User: A tyrosine on a helix near the C-terminus marks this site on the Resolvase HTH domain-containing protein from Lactobacillaceae.

The target: MPVISNNMAKAIKRQRGELNLKVSDLAEQTNLSRFTLYRVLNGTGEYVTDKTYNALNEWLYQKL

The starting antibody Fv: VH: EVQLVESGAEVKKPGSSVKVSCKASGGSFSNGPISWVRQAPGQGLEWMGRILPSRGSTRYAQKFQGRVTITADESTSTAYMELSSLRSEDTAVYYCARLAVPWIPGSKDYWGQGTTVTVSS VL: QSALTQPASVSGSLGQSVTISCTGTSSDVRLGDYVSWYQQHPGKAPNLMIYDTSRQSGVSNRFSGSKSGNTASLTISGLQAEDEADYYCSSYSVSIGYVFGGGTKLTVL

Predicted complex (target, then binder):
Amino acid sequence: MPVISNNMAKAIKRQRGELNLKVSDLAEQTNLSRFTLYRVLNGTGEYVTDKTYNALNEWLYQKL
Amino acid sequence: EVQLVESGAEVKKPGSSVKVSCKASGGSFSNGPISWVRQAPGQGLEWMGRILPSRGSTRYAQKFQGRVTITADESTSTAYMELSSLRSEDTAVYYCARLAVPWIPGSKDYWGQGTTVTVSS
Amino acid sequence: QSALTQPASVSGSLGQSVTISCTGTSSDVRLGDYVSWYQQHPGKAPNLMIYDTSRQSGVSNRFSGSKSGNTASLTISGLQAEDEADYYCSSYSVSIGYVFGGGTKLTVL
């Protein structure tokens, strides 16, 4: 299972903040549950499914 | 290790279109973007756009919006860039690339060898 | 016409140091925007040297990147003949996508 690195979590937090998104907005944009997103945003080195990793990675690319 | 191999050189007339292919091997095709970057003789690098192959989503530089179409075929691990309404100013080397991102540890760039497109009457 | 401005050329003597600047607006070279540096020798694809101020694996420690305010800098110390090349900065921009600077030709004297 892939890992959300500290750098990736930081990038997600920064981009969400810059876009002024609530966690619920991010959940809608990524099609992920809020519980998954809270775990990623509040944890370090979190293991996730390939689907979750790819959704977050694609979201980072789409806003850049 | 991702390897990107592009199609061969093209000579085109003004007003026509060109479609350059970029075949990926040695790594996952669908998990990252494929960008297209061109460089006219003696000029700088220009990013044209990118595709996310897993979703087919694209983003194009404003300069090329309306003339460029980037596509991907996951079954053949191949991306394509088509540029229409060619002008002499479109004479350039066209690169495909998978550009590194800071949120992936150990992320590296991978570039194709470049495809020379010459537009002349 | 790039949103990232570089000097057209810089020069330095063997063994000395040079610094290449890359300047943009706050939105183009801002905190959290990823500024990178590429080296390109004639006839070759660009080679990523610095990614967001960190050297890529296998890149000599003579190359270093920094960022302060609205400007990123590439410093090359101990200049060698093979450092003669074109250098490009790049960044992601939310409004325009990926952007390269206009490029800087480094001449080693």
């Amino acid at each position: 299972m892939p890992v959300i690195s500290n750098n990736m979590a930081k990038a997600i937090k920064r981009q969400r903040g810059e876009l002024n998104l609530k966690v619920s907005d991010l959940a809608e944009q990524t099609n992920l549950s809020r519980f998954t997103l809270y775990r990623v945003l509040n944890g370090t080195g979190e293991y996730v499914t390939d689907k979750t990793y790819n959704a977050l990675n694609e979201w980072l690319y789409q806003k850049l | 290790e991702v390897q990107l191999v592009e199609s061969g050189a093209e000579v085109k007339k003004p007003g026509s279109s060109v479609k350059v292919s970029c075949k990926a091997s040695g790594g996952s095709f669908s998990n990252g973007p494929i960008s297209w970057v061109r460089q006219a003789p003696g000029q700088g690098l220009e990013w044209m756009g990118r595709i996310l192959p897993s979703r087919g989503s694209t983003r194009y530089a404003q300069k090329f919006q309306g003339r460029v179409t980037i596509t991907a075929d996951e079954s053949t691990s191949t991306a394509y860039m088509e540029l229409s309404s060619l002008r002499s100013e479109d004479t350039a080397v066209y690169y495909c690339a998978r550009l590194a991102v800071p949120w992936i540890p150990g992320s590296k760039d991978y570039w194709g060898q470049g495809t020379t497109v010459t537009v002349s009457s | 016409q790039s949103a990232l401005t570089q000097p057209a050329s810089v020069s330095g003597s063997l063994g000395q140091s040079v610094t290449i600047s890359c300047t943009g607006t706050s939105s183009d070279v801002r905190l959290g925007d990823y500024v990178s540096w590429y080296q390109q020798h004639p006839g070759k694809a660009p080679n990523l040297m610095i990614y967001d101020t960190s050297r890529q694996s296998g890149v000599s420690n003579r190359f270093s990147g920094s960022k302060s305010g609205n400007t990123a800098s590439l410093t090359i110390s101990g200049l060698q003949a093979e450092d003669e090349a074109d250098y490009y900065c790049s960044s992601y921009s939310v409004s325009i996508g990926y952007v390269f600077g206009g490029g800087t030709k480094l001449t080693v004297l």

How do they meet?

Model: Every structure and binding outcome here is computed, not measured. Numbering is sequential along each chain; H: and L: mark the heavy and light chains, and target residues have no prefix.

That tyrosine, Tyr61, touches H:Pro33, H:Leu52, H:Val101 and H:Trp103. This CDR-H3 tryptophan also lies against Met8, Ala11, Leu60 and Leu64 and hydrogen-bonds to Asn57. In CDR-H2, H:Arg50 and H:Arg59 bond to the target's backbone, while H:Arg55 pairs with Glu58.

User: What does H:Arg59→Trp/H:Trp103→Arg/L:Arg30→Asp/L:Asp33→Trp do?

Model: Predicted binding is weaker. The antibody sits differently: H:Arg103 lies against Tyr53, L:Trp33 takes over part of the vacated hydrophobic patch, and H:59 loses its bond to Leu64.

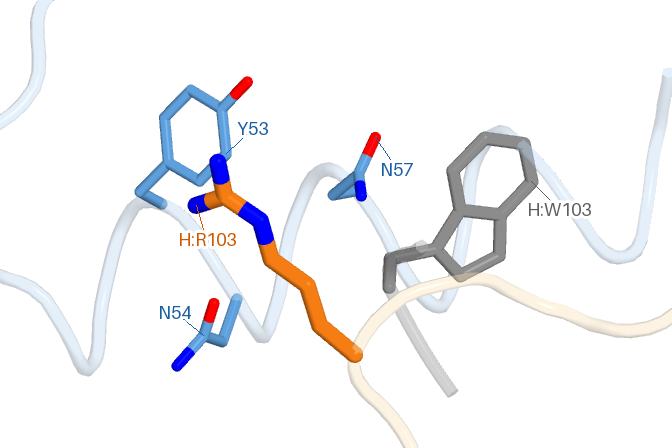
H:Trp103→Arg near Tyr53 and Asn57, with the old side chain gray, the new orange and target residues blue. Dashes in these pictures mark polar contacts in a single prediction; a bond that most other predictions lack is treated as absent in the text.

User: And H:Trp103→Lys/H:Pro105→Ser/L:Gly32→Asp?

Model: Predicted binding is far weaker than the start's. No reliable pose emerges, though a charged lysine plausibly suits the tryptophan's hydrophobic patch poorly.

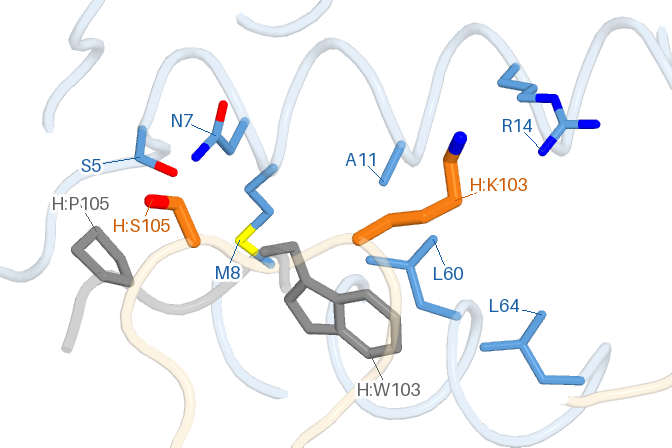
H:Trp103→Lys/H:Pro105→Ser, overlaid near Ser5, Met8 and Leu60.

User: What about H:Arg50→Gln/H:Arg55→Phe/L:Tyr92→Leu?

Model: This design has weaker predicted binding. L:Leu92 still touches Leu64, so the likelier costs are H:Arg50's bond to the Tyr61 backbone and H:Arg55's salt bridge to Glu58, both lost.

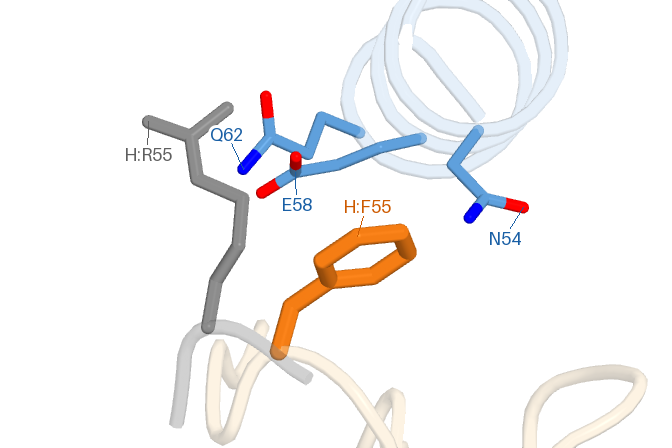
H:Arg55→Phe beside Asn54 and Glu58.

User: How does H:Val101→Tyr/L:Arg30→Ala/L:Asp33→Phe/L:Val94→Thr fare?

Model: Predicted binding is about the same. H:Tyr101 stays on Tyr61, L:Phe33 meets Arg14 and Leu64, and L:Thr94 reaches Glu18 and Leu19. The extra contact brings no evident gain.

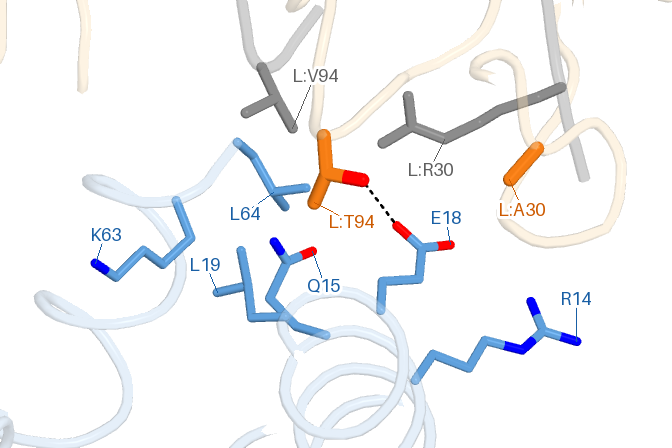
L:Val94→Thr/L:Arg30→Ala with Arg14, Glu18 and Leu19.

User: And H:Arg50→Glu/H:Trp103→Leu/L:Tyr34→Met/L:Ser93→Val?

Model: Binding is predicted to be much weaker, with no dependable placement. Leucine lacks tryptophan's broad ring, and glutamate cannot donate arginine's hydrogen bond; either could matter.

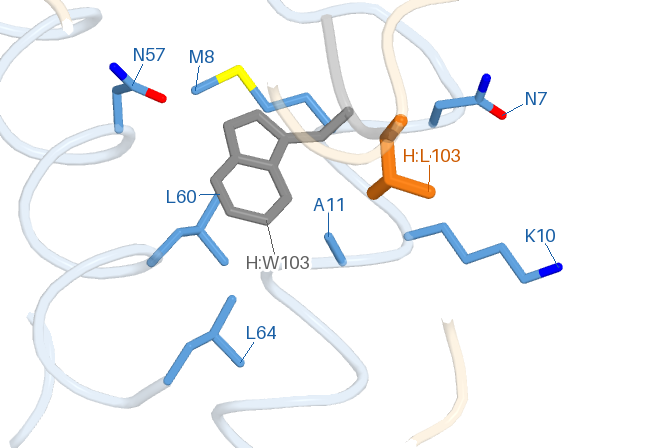
H:Trp103→Leu, overlaid near Met8, Asn57 and Leu60.

User: What comes of L:Gly32→Glu/L:Tyr92→Lys/L:Ser93→Tyr?

Model: Predicted binding hardly moves, so the start remains the running best. L:Glu32 adds a backbone hydrogen bond with Arg14, and L:Lys92 keeps the Leu64 contact, suggesting that position needs no ring.

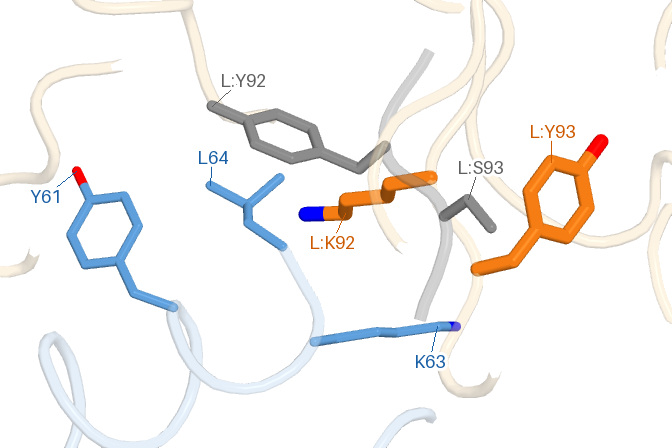
L:Tyr92→Lys/L:Ser93→Tyr near Lys63 and Leu64.

User: And H:Arg59→Lys/H:Pro105→Glu/L:Asp33→Glu?

Model: Predicted binding is stronger, and all three changes enter the running best. H:Lys59 bonds to the backbone of Lys63 as well as Leu64. Both glutamates replace residues that only grazed the target: H:Glu105 hydrogen-bonds to Asn7, and L:Glu33, perhaps through its longer reach, forms a salt bridge with Lys10. No change can be credited alone.

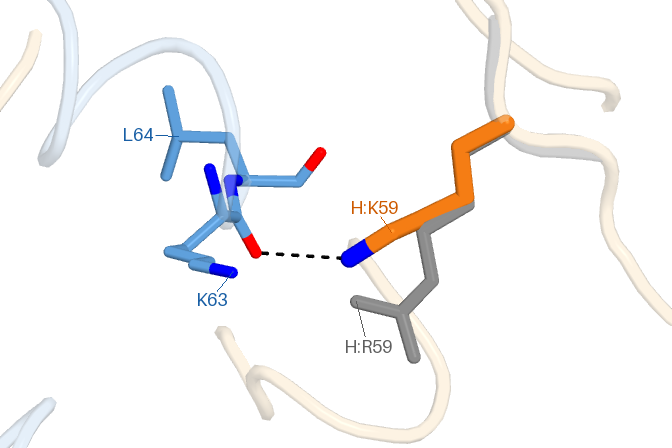
H:Arg59→Lys beside Lys63 and Leu64.

User: From there, what does H:Arg50→Phe/H:Lys59→Met/L:Tyr92→Trp do?

Model: It gives weaker predicted binding. H:Phe50 rests on Tyr61 and H:Met59 brushes Leu64, but neither side chain can donate the former hydrogen bonds to the backbone from Gln62 to Leu64, which is the probable cost.

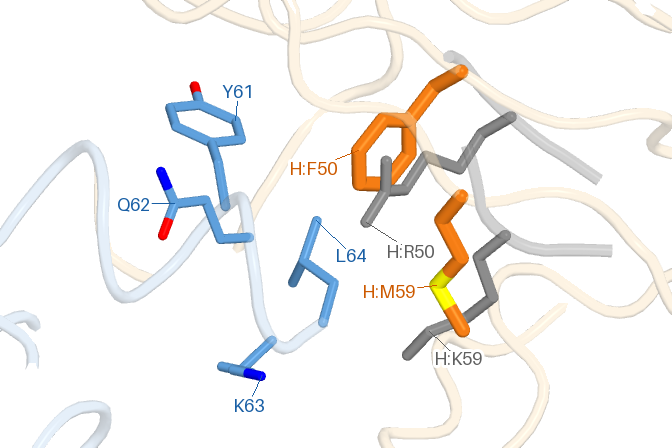
H:Arg50→Phe/H:Lys59→Met near Tyr61, Gln62 and Leu64.

User: What about H:Lys59→Arg/L:Tyr34→Asp/L:Val94→Tyr?

Model: Predicted binding stays about level, and nothing carries forward. H:Arg59 makes the same contacts as lysine, so either seems to serve. L:Asp34 pairs with Arg14 and L:Tyr94 reaches Gln15, while H:Glu105 loses its Asn7 bond.

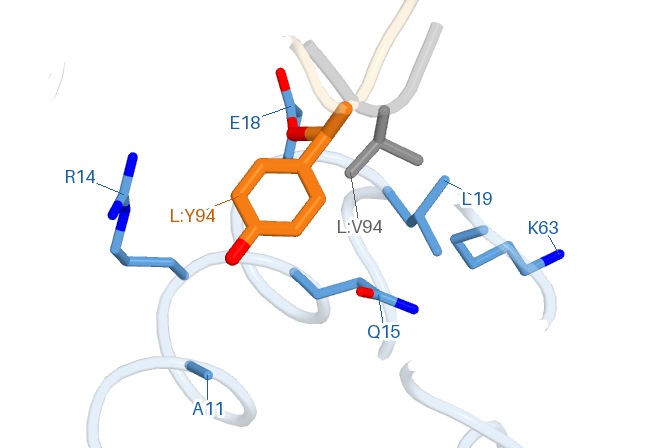
L:Val94→Tyr beside Gln15 and Glu18.

User: And H:Arg50→Met/L:Ser93→Asn/L:Tyr98→Gly?

Model: Weaker binding is predicted. H:Met50 makes no lasting contact, and H:Lys59 loses its backbone bonds too, hinting that H:Arg50 steadies this region. The light-chain positions scarcely meet the target, though they could act indirectly.

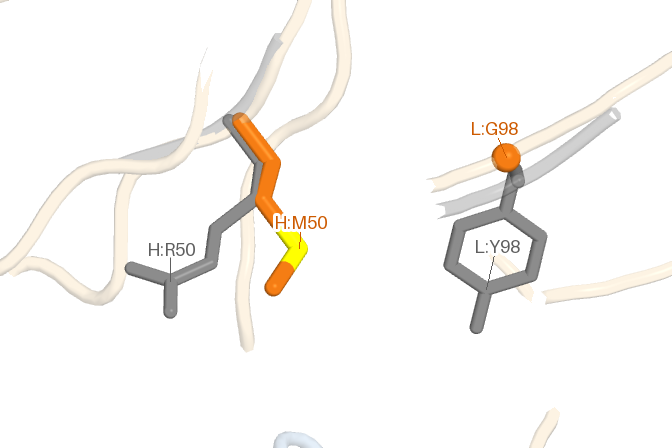
H:Arg50→Met/L:Tyr98→Gly, with no target residue close enough to draw.

User: How does H:Leu52→Gln/H:Arg55→Phe/L:Tyr92→Phe compare?

Model: Its predicted binding is weaker than the running best's. H:Phe55 touches Glu58 but offers the carboxylate no polar partner, and H:Gln52 keeps Tyr61 while losing Gln62. The Asn7 bond and Lys10 salt bridge also disappear.

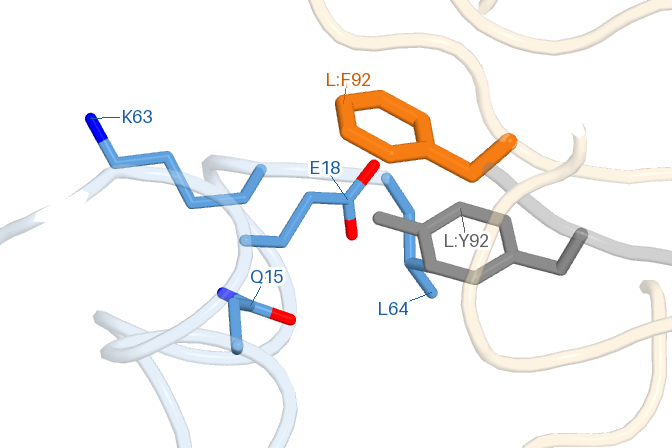
L:Tyr92→Phe near Lys63 and Leu64.

User: And H:Arg55→Ser/H:Trp103→Phe/H:Gly106→Asp?

Model: Predicted binding becomes far weaker. H:Phe103 retains Leu60, Tyr61 and Leu64 but misses Met8, Ala11 and the Asn57 bond, suggesting that a smaller aromatic ring cannot span the patch. H:Ser55 hydrogen-bonds to Glu58 in place of the salt bridge, and polar links to Asn7, Lys10 and Leu64 drop out elsewhere.

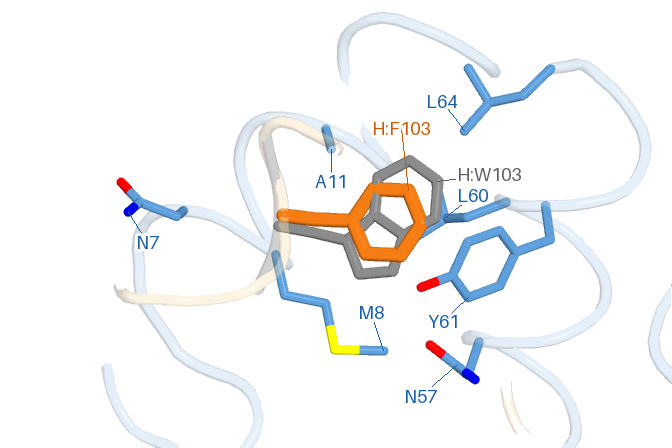
H:Trp103→Phe among Met8, Asn57, Leu60 and Tyr61.

User: What does H:Leu52→Ile/L:Glu33→Asp/L:Ser54→Asn/L:Tyr92→Ala do?

Model: It makes predicted binding stronger and becomes the running best. L:Asp33 pairs with Lys63 instead of Lys10, despite lying near the like-charged Glu18. L:92 also switches to Lys63, from Leu64, so the small alanine may make room for that lysine. H:Ile52 stays on Tyr61, H:Lys59 now bonds to the Gln62 backbone, and L:Asn54 is off the interface.

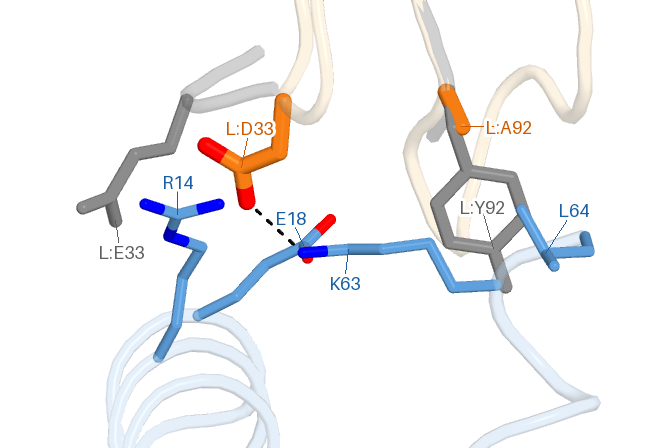
L:Glu33→Asp/L:Tyr92→Ala near Glu18 and Lys63.

User: And H:Ile52→Phe/H:Lys59→Asp/L:Asp52→Tyr?

Model: Much weaker binding is predicted. The pose shifts, with the bulkier H:Phe52 against Glu58 and Tyr61. H:Asp59 loses the Gln62 backbone bond, as expected of an acid facing carbonyl oxygens, and L:Tyr52 gives up a salt bridge to Arg14.

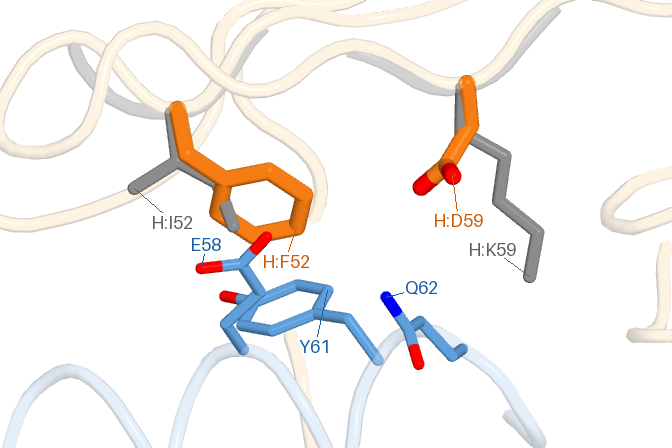
H:Ile52→Phe/H:Lys59→Asp with Glu58, Tyr61 and Gln62.

User: What about H:Asn31→Glu/H:Arg55→Asn/H:Leu99→Phe?

Model: Predicted binding is stronger, making this the running best. H:Asn55 and H:Ser54 both hydrogen-bond to Glu58, so neutral donors can apparently replace the salt bridge. H:Arg50 moves its backbone bond from Tyr61 to Gln62. Yet H:Glu31 only grazes Tyr61, H:Phe99 has no lasting target contact, and L:Asp52 loses Arg14, so the contacts explain the gain only partly.

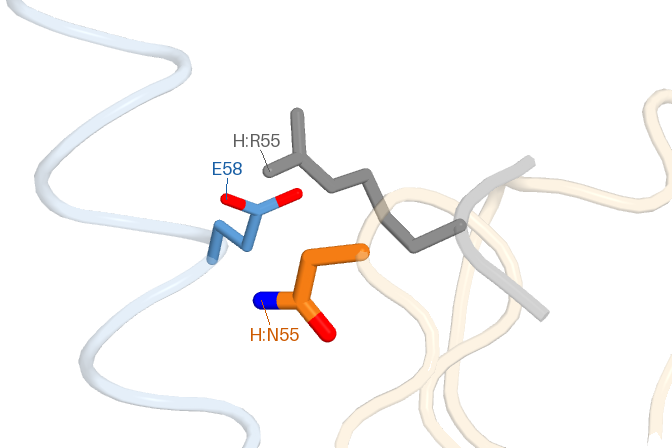
H:Arg55→Asn beside Glu58.

User: And H:Val101→Asp/L:Asp33→Tyr/L:Val94→Gly?

Model: This design's predicted binding is far weaker. H:Asp101 hydrogen-bonds to Tyr61 but loses Leu64 and brings charge to a hydrophobic surface. L:Tyr33 forfeits the aspartate's salt bridges, which by now involve both Arg14 and Lys63. L:Gly94 gives up most of valine's contact with Gln15, Glu18, Leu19 and Lys63. Each could contribute.

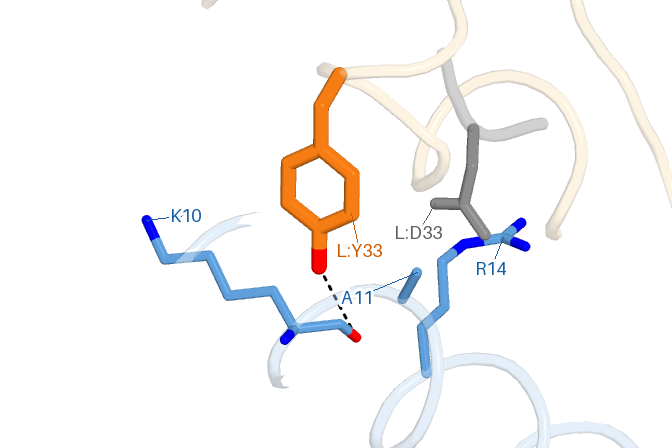
L:Asp33→Tyr near Lys10, Ala11 and Arg14.

User: How does H:Gly32→Ala/L:Asp33→Leu/L:Tyr34→Asn fare?

Model: Predicted binding comes out weaker. L:Leu33 touches Lys10 and Arg14 without balancing their charge, and L:Asn34 loses Lys63. H:Ala32 settles against Tyr61 and CDR-H2 gains some hydrogen bonds, apparently too little to compensate.

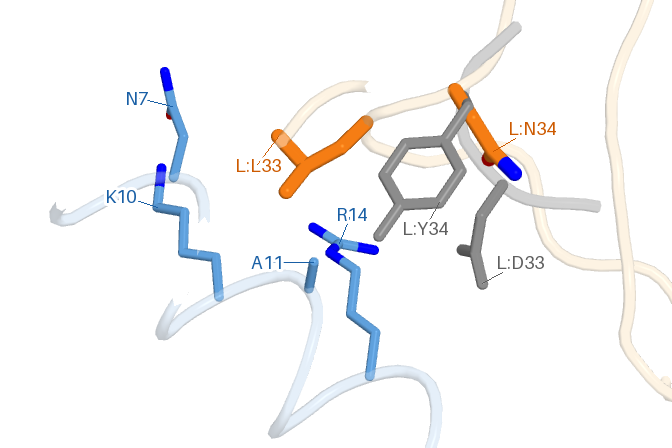
L:Asp33→Leu/L:Tyr34→Asn near Lys10 and Arg14.

User: And H:Arg50→Tyr/H:Ile104→Glu/L:Tyr34→Phe?

Model: Far weaker binding is predicted. The pose is too uncertain to read contacts from, but removing H:Arg50, which bonds to the Gln62 backbone and lies against Leu64, is a plausible cause.

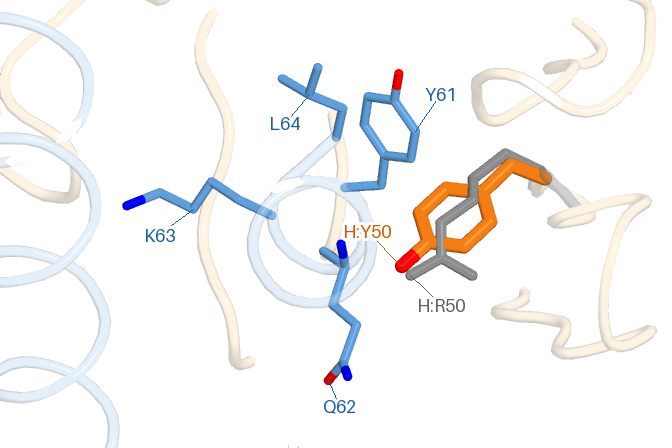
H:Arg50→Tyr, overlaid near Gln62 and Leu64.

User: Which design is best overall?

Model: The one completed by H:Asn31→Glu/H:Arg55→Asn/H:Leu99→Phe, with far stronger predicted binding than the start and a confidently modelled interface. It also carries H:Leu52→Ile/H:Arg59→Lys/H:Pro105→Glu/L:Ser54→Asn/L:Tyr92→Ala, with L:33 back at aspartate.

Its sequence: VH: EVQLVESGAEVKKPGSSVKVSCKASGGSFSEGPISWVRQAPGQGLEWMGRIIPSNGSTKYAQKFQGRVTITADESTSTAYMELSSLRSEDTAVYYCARFAVPWIEGSKDYWGQGTTVTVSS VL: QSALTQPASVSGSLGQSVTISCTGTSSDVRLGDYVSWYQQHPGKAPNLMIYDTNRQSGVSNRFSGSKSGNTASLTISGLQAEDEADYYCSSASVSIGYVFGGGTKLTVL

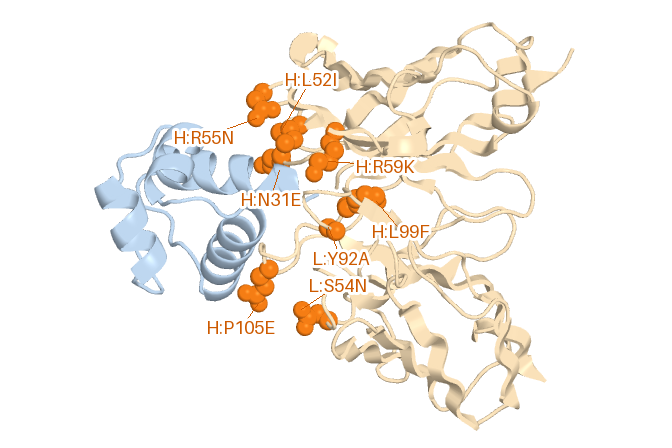
The final complex, target pale blue and binder pale orange, with side chains that differ from the start as orange spheres.

User: What does this target want from a binder?

Model: The predictions favor a hydrophobic center with polar partners around it, though the changes come in groups, so individual roles are inferred. At the center, H:Trp103 stretches from Met8 to Leu64 and bonds to Asn57, while H:Pro33, H:Ile52 and H:Val101 surround Tyr61.

Around that, they favor arginine at H:50 and lysine or arginine at H:59 facing the C-terminal backbone, with hydrogen-bond donors at H:54 and H:55 for Glu58. In the final pose, the light chain offers an acid at L:33 for Arg14 and Lys63, a small residue at L:92, and valine at L:94 against Glu18 and Leu19.

Above all, avoid replacing H:Trp103 or H:Arg50: every design that does has weaker predicted binding. The predictions also argue against phenylalanine at H:55, acids at H:59 or H:101, and removing the L:33 charge once its salt bridges form.